Student: A tyrosine on one of the target's helices stands out, with several binder side chains gathered around it. The target is the response regulator YesN from Bacillales: MIKLLIVDDEQIERDAMKAILQRSFPQLIIELAKNGKIAIEKSQVFKPDVMLMDIKMPGMSGLEAIERISEDSSNIKFIMVTAYDSYDYARSAIKLGVRDYLLKPSKLSEIKEIVGKVLNEIEIERSKMNQFTN

The starting binder is a nanobody, numbered sequentially rather than by an antibody scheme: QVQLVEYGGGSVQAGGYLRLSCVASGSTFGIILMGWYRQAPGKERELVASIFSSRKTYYADSVKGRFTISRDNAKNTVYLQMNSLKPEDTAVYYCAALRFGYRPGEYWGQGTQVTVSS

Modelled complex:
């Protein structure tokens, strides 16, 4: 089972995204975080495989959170999902190794395609790891 | 490696139009975001318009309604249709691309001059 964390400071956005992803990928275990501090905590406890991260949040930005989390966890795949449509933020996300960058509002088909691609990468990586250990 | 080459710059009178194109070649798989920047003499480079592979677009307020960005994924080409040109649009226009996924990177073209005379 793949674990996914949704990080967004707006409850409506978090709940809407959770509903979309649960319906599209029923095999996901999904948790929510309302800010960057909670996202860092859950990266250690919940240990998600994938994080959907908003850039602009009160206190700690999504890019700052990713930087902090990446120092301690090298296997987490990040997808930025944000209303903030700056090329400069997308450039910063690339430097941090973010897998994709989505602008809100995103179509259901765009969300499914990008998240599905990342989930497939994880499945392939796990399949190769099982071959070596088994 | 990604190479970007801009085409379509030139001189035009105010109120005129130009169409820029930027052709990407090389390792183009994973180019998710392409865009146009411009830099006027003595000014900082600024984002004009950008387009995701999904075709979602962004425009700077100063060009919204006048410029249209579009993308042909089969040809790895992005276009900027510039209508109702003003002298303040005079700048060197640069194509840029962001590649995500495996070996993420940023790539720039050499720029093409656009001059709008009053």
């Amino acid at each position: 089972m793949i674990k996914l964390l949704i990080v967004d400071d707006e409850q409506i956005e978090r709940d809407a995204m959770k509903a979309i992803l649960q319906r599209s990928f029923p095999q996901l275990i999904i948790e929510l975080a309302k800010n960057g501090k909670i996202a860092i905590e859950k990266s250690q406890v919940f240990k998600p495989d994938v994080m959907l991260m908003d850039i602009k949040m009160p206190g700690m930005s999504g890019l700052e959170a990713i930087e902090r989390i990446s120092e301690d966890s090298s296997n987490i795949k990040f997808i930025m999902v944000t209303a903030y449509d700056s090329y400069d933020y997308a450039r910063s996300a690339i430097k941090l190794g973010v897998r994709d960058y989505l602008l809100k509002p995103s179509k259901l088909s765009e969300i499914k395609e990008i998240v599905g691609k990342v989930l497939n990468e994880i499945e392939i990586e796990r399949s190769k790891m099982n071959q070596f250990t088994n | 490696q990604v190479q970007l080459v801009e085409y379509g710059g030139g001189s035009v009178q105010a109120g005129g139009y130009l169409r820029l194109s930027c052709v990407a070649s090389g390792s183009t798989f994973g180019i998710i975001l392409m865009g146009w920047y411009r830099q006027a003499p003595g000014k900082e480079r600024e984002l004009v318009a950008s387009i995701f592979s999904s075709r979602k677009t962004y425009y700077a307020d100063s060009v919204k309604g006048r410029f249209t960005i579009s993308r042909d994924n089969a040809k790895n080409t992005v276009y900027l249709q510039m209508n109702s040109l003003k002298p303040e649009d005079t700048a060197v226009y640069y194509c840029a691309a962001l590649r995500f996924g495996y070996r993420p990177g940023e790539y720039w073209g050499q720029g093409t001059q656009v001059t709008v005379s009053s």

Tutor: That is the target's Tyr87, contacted by binder Leu33, Tyr37, Leu47, Ser50 and Leu98. All structures and outcomes here are computed, not measured, and real binding may differ.

Student: Every mutation is in the binder. First come serine 50 to glutamate and leucine 98 to asparagine. Both touch target Tyr87, and the leucine also meets Ala90 and Arg91. Which way does binding move?

Tutor: Downward, in the prediction, with no reliable pose. Either polar replacement may suit this largely nonpolar patch poorly.

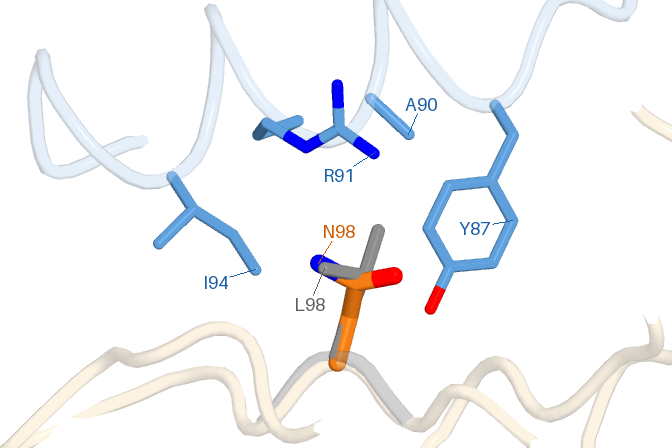
Leucine 98 to asparagine, overlaid on the earlier pose near Tyr87, Ala90 and Arg91, with the old side chain gray, the new orange and target residues blue. Throughout, dashed lines are the polar contacts of just the one model drawn; the discussion ignores those that don't recur across predictions.

Student: Neither residue has a lasting target contact before tyrosine 58 to lysine and tyrosine 102 to arginine. Does binding drop?

Tutor: No, it is predicted to climb, making this the best design so far. Lys58 forms a salt bridge with target Asp85, and Arg102 lies against target Glu121. Complementary charge probably helps, though neither mutation is isolated.

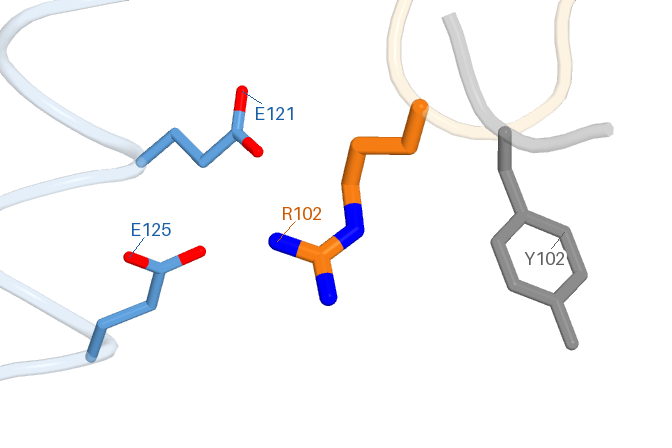
Tyrosine 102 to arginine, with target Glu121 and Glu125.

Student: Alanine 96 grazes target Tyr87. Does alanine 96 to lysine gain or lose affinity?

Tutor: It is expected to lose a great deal, and no convincing pose emerges. A long, charged chain probably cannot fit there.

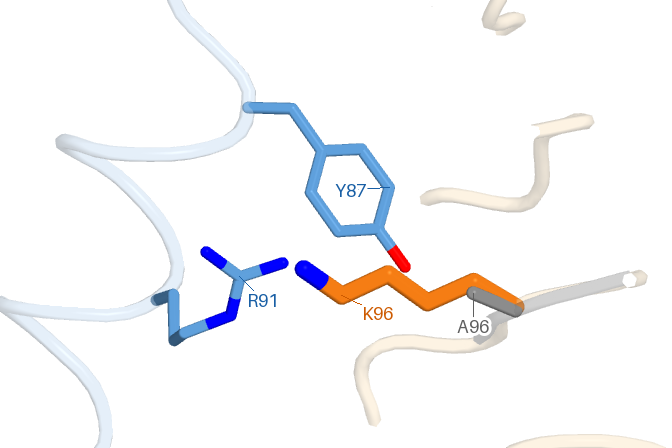
Alanine 96 to lysine, overlaid on the earlier pose near target Tyr87 and Arg91.

Student: Next are phenylalanine 29 to serine and phenylalanine 52 to isoleucine. The first rests on target Lys117, the second on Asp85, Tyr101 and Leu103. Is binding preserved, improved or reduced?

Tutor: Preserved, as modelled, and the mutations are not kept. Ser29 loses contact and Ile52 retains only Leu103, but a new salt bridge from binder Arg55 to target Glu110 may compensate.

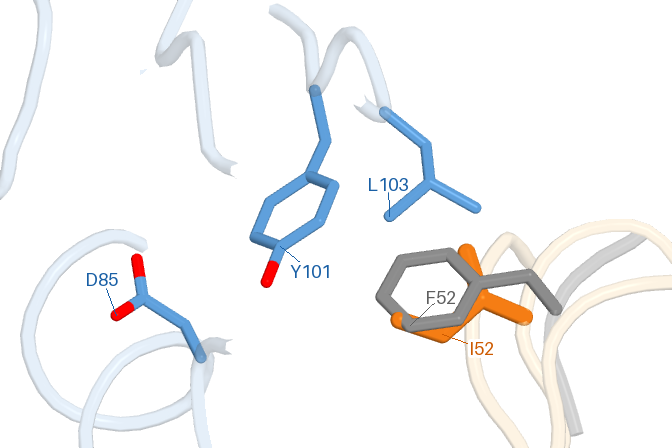
Phenylalanine 52 to isoleucine, with target Asp85, Tyr101 and Leu103.

Student: Does phenylalanine 52 to asparagine, with isoleucine 32 to leucine, do anything? The isoleucine brushes target Asp100 and Tyr101.

Tutor: Yes, predicted binding weakens and the pose becomes uncertain. Asparagine may cover target Tyr101 and Leu103 poorly, though Leu32 could contribute.

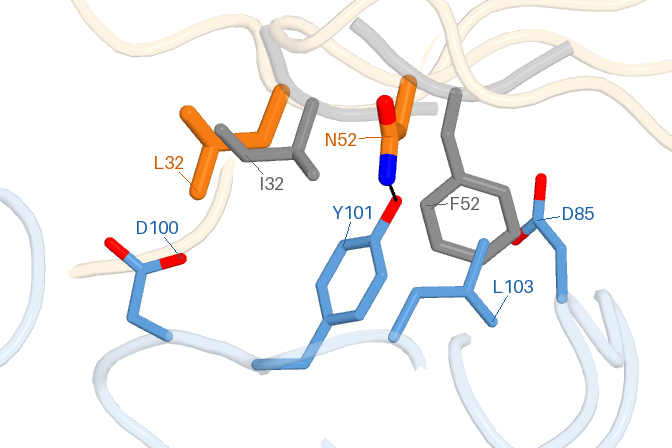
Phenylalanine 52 to asparagine and isoleucine 32 to leucine, with target Asp85, Asp100, Tyr101 and Leu103.

Student: Leucine 98 to asparagine returns, with phenylalanine 100 to valine. These CDR3 residues share target Ala90 and Ile94, and the ring also covers Val98 through Tyr101. Which direction does binding take?

Tutor: Steeply downward, by the prediction, without a dependable pose. Together the mutations probably strip away much of the hydrophobic contact.

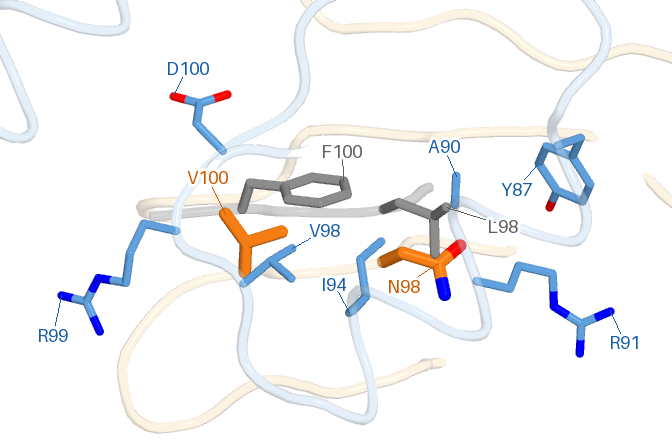
Leucine 98 to asparagine and phenylalanine 100 to valine, with target Tyr87, Ala90, Ile94 and neighbors.

Student: What about phenylalanine 52 to leucine, beside target Leu103, with alanine 97 to phenylalanine, whose backbone hydrogen bonds to target Tyr87?

Tutor: Computed binding falls sharply, leaving no trustworthy pose. Added bulk at 97 might disturb that bond, or leucine might fit badly at 52.

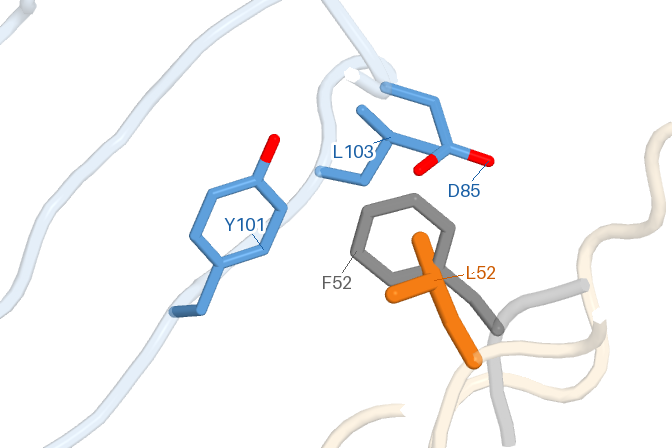
Phenylalanine 52 to leucine, with target Asp85, Tyr101 and Leu103.

Student: Take phenylalanine 29 to methionine, at target Lys117, with glycine 35 to aspartate, just touching target Tyr87. Does binding drop?

Tutor: Yes, heavily in the model, and the pose is unresolved. Aspartate may bury a charge where glycine leaves room, although the effects cannot be separated.

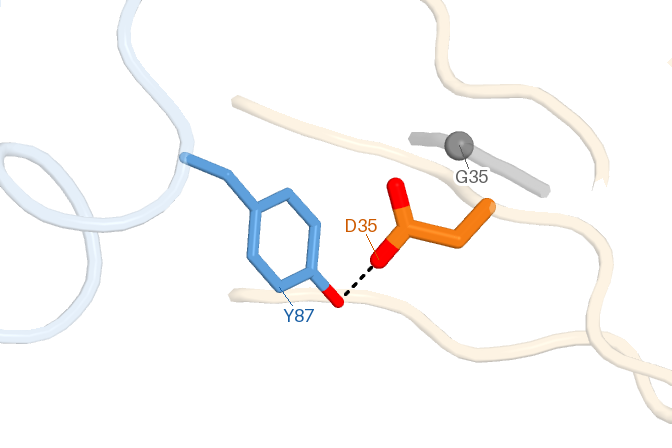
Glycine 35 to aspartate, with target Tyr87.

Student: Lysine 58 to tyrosine changes the partner of target Asp85, and phenylalanine 100 to valine changes the ring on target Ile94. Gain or loss?

Tutor: A large predicted loss, with no settled pose. Tyr58 merely restores the starting residue, so the small valine is the stronger suspect.

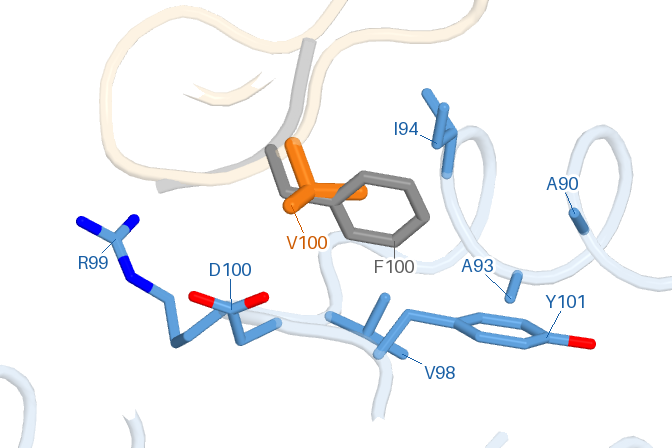
Phenylalanine 100 to valine, with target Ala90, Ile94 and Val98 through Tyr101.

Student: How does binding fare with leucine 33 to lysine, on target Tyr87, and lysine 58 to arginine, at the Asp85 salt bridge?

Tutor: It is expected to be greatly reduced, and the pose is doubtful. Arginine preserves the charge, so lysine pressed against the tyrosine seems the likelier cause.

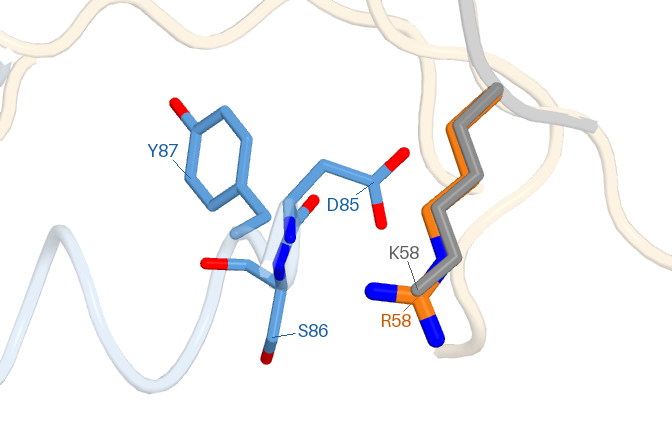
Lysine 58 to arginine, overlaid on the earlier pose near target Asp85, Ser86 and Tyr87.

Student: Does phenylalanine 29 to serine, at target Lys117, do anything alongside phenylalanine 52 to lysine, at target Tyr101 and Leu103?

Tutor: Yes, modelled binding weakens greatly, with no credible pose. The same serine is tolerated with Ile52, which points to the lysine. That patch apparently prefers a nonpolar partner, despite Asp85 nearby.

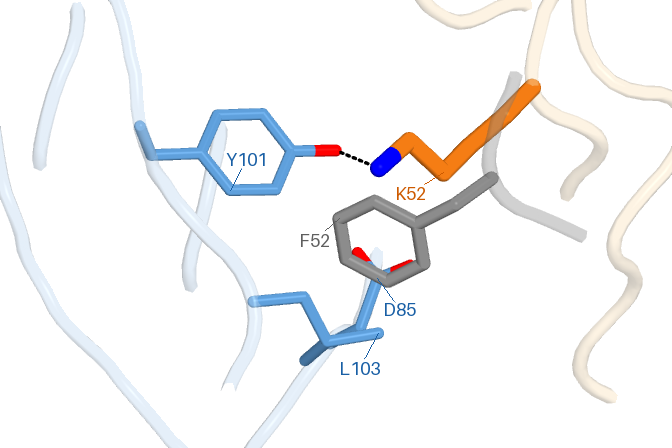
Phenylalanine 52 to lysine, with target Asp85, Tyr101 and Leu103.

Student: Where does binding go with serine 54 to asparagine and glycine 105 to glutamate? They skim target Glu110 and Ile94, respectively.

Tutor: Upward, in the prediction, giving a new best design so far. Asn54 brushes Leu103 and Glu105 still skims Ile94. Binder Ser50 and Pro104 gain contact with target Tyr87 and Gly97, so the benefit may be indirect.

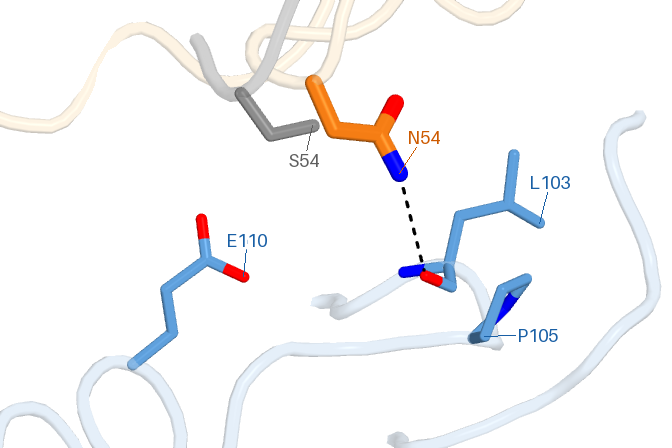
Serine 54 to asparagine, with target Leu103, Pro105 and Glu110.

Student: And phenylalanine 29 to leucine, at target Lys117, with serine 50 to alanine, at target Tyr87?

Tutor: Predicted binding moves far downward, and no firm pose appears. The serine's hydroxyl may matter, but the contacts do not explain so large a fall.

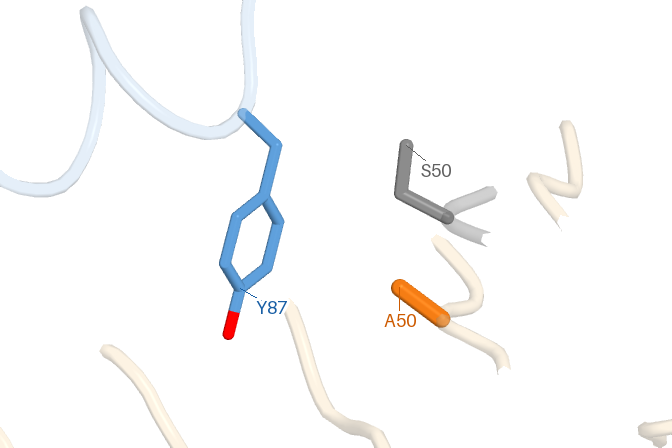
Serine 50 to alanine, with target Tyr87.

Student: Glutamate 106 has a salt bridge with target Arg91. Does binding drop with glutamate 106 to leucine?

Tutor: Yes, it is computed to drop severely, leaving the pose in doubt. Leucine cannot balance the arginine's charge, so this lone mutation suggests the bridge is an anchor.

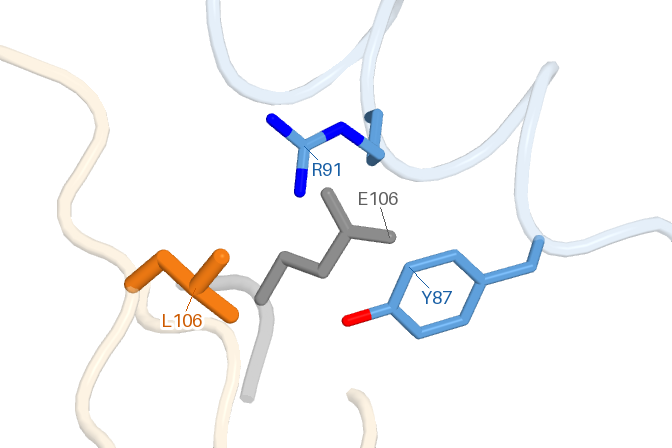
Glutamate 106 to leucine, with target Tyr87 and Arg91.

Student: Now phenylalanine 29 to serine, at target Lys117, joins methionine 34 to threonine, which grazes target Tyr87. Gain or loss?

Tutor: A predicted gain, and both join the best design so far. Ser29 lets go of the target, while Thr34 still grazes Tyr87. That tyrosine gains a hydrogen bond to binder Ala96's backbone and loses binder Ser50. CDR1 may settle differently, but the cause is unclear.

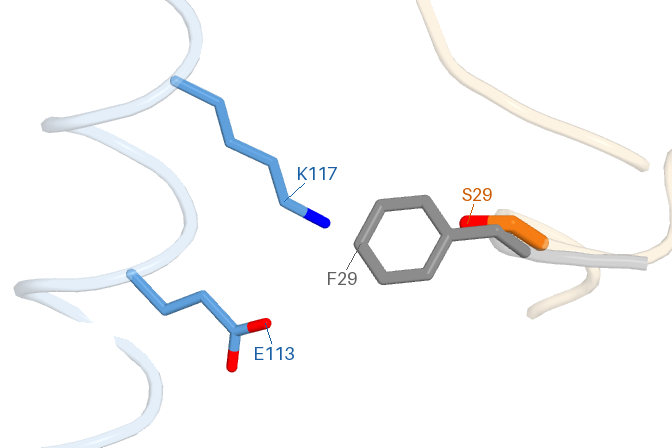
Phenylalanine 29 to serine, with target Glu113 and Lys117.

Student: Leucine 33 lies against target Tyr87. Is binding preserved, improved or reduced by leucine 33 to valine?

Tutor: Improved, as modelled, so valine is carried forward. It keeps Tyr87, while binder Ser50, Phe52 and Phe100 pick up target Tyr87, Ser86 and Ala93, respectively. The Ala96 bond and Pro104's contact with Gly97 disappear. A shorter nonpolar chain may let the surfaces sit closer.

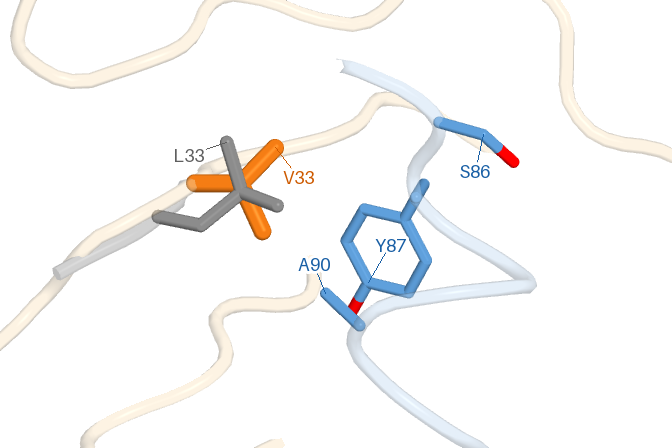
Leucine 33 to valine, with target Ser86, Tyr87 and Ala90.

Student: Do isoleucine 32 to threonine and asparagine 54 to aspartate do anything? The first brushes target Tyr101, the second Leu103 and Lys104.

Tutor: Yes, they weaken predicted binding. Thr32 settles against Tyr101, but Asp54 loses contact. Binder Ala97's bond to Tyr87 and binder Arg102's salt bridge with Glu121 vanish, which may explain the decline.

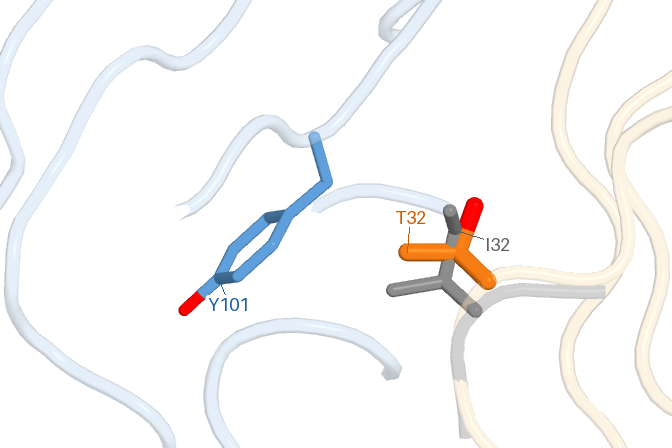
Isoleucine 32 to threonine, with target Tyr101.

Student: Which way does binding move if isoleucine 32 to threonine, by target Tyr101, accompanies alanine 97 to phenylalanine, at the backbone bond to target Tyr87?

Tutor: Downward, in the model. Thr32 meets Tyr101 and hydrogen bonds to target Asp100, and binder Pro104 regains Gly97. Phe97, however, only skims Tyr87. The lost bond may outweigh those gains, though threonine could share responsibility.

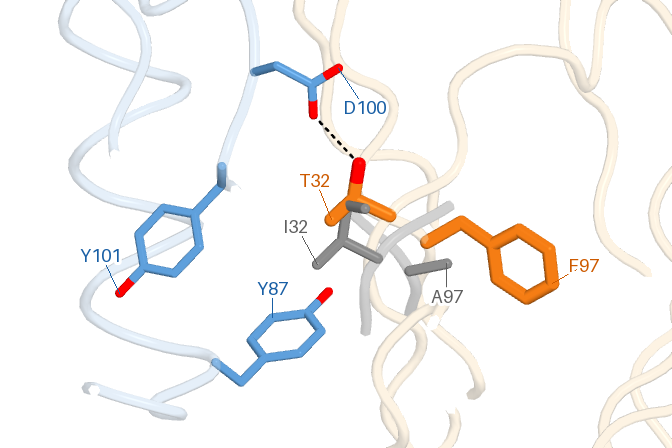
Isoleucine 32 to threonine and alanine 97 to phenylalanine, with target Tyr87, Asp100 and Tyr101.

Student: Which design is best overall?

Tutor: The one with Ser29, Val33, Thr34, Asn54, Lys58, Arg102 and Glu105. It has a confidently modelled interface and far better predicted binding than the start: QVQLVEYGGGSVQAGGYLRLSCVASGSTSGIIVTGWYRQAPGKERELVASIFSNRKTKYADSVKGRFTISRDNAKNTVYLQMNSLKPEDTAVYYCAALRFGRRPEEYWGQGTQVTVSS

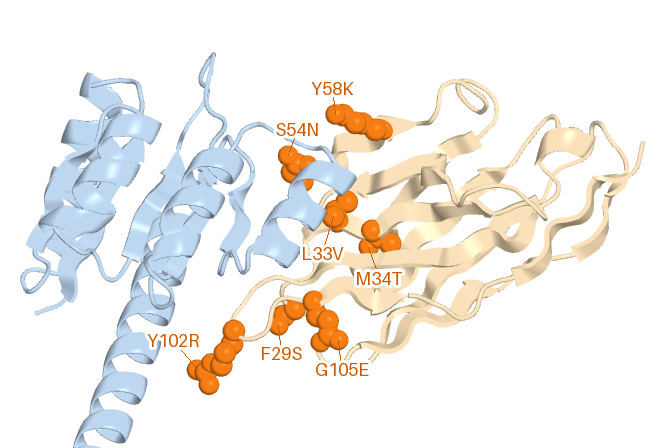
The final complex, with the target pale blue, the binder pale orange and mutated side chains as orange spheres.

Student: What does this target want from a binder?

Tutor: The predictions favor enclosing target Tyr87 with a compact nonpolar residue at binder position 33, plus Tyr37, Leu47, Ser50 and Leu98, and keeping small residues at 35, 96 and 97. They favor a large hydrophobic side chain at 100, over target Ala90 and Ile94, and phenylalanine or perhaps isoleucine at 52, over target Leu103.

Around that core, they favor matched charges: binder Glu106 with target Arg91, Lys56 and Lys58 with target Asp85, and Arg102 with target Glu121. They disfavor crowding Tyr87 with bulk or charge, putting polar groups on the nonpolar patches, and leaving Arg91 without its acidic partner.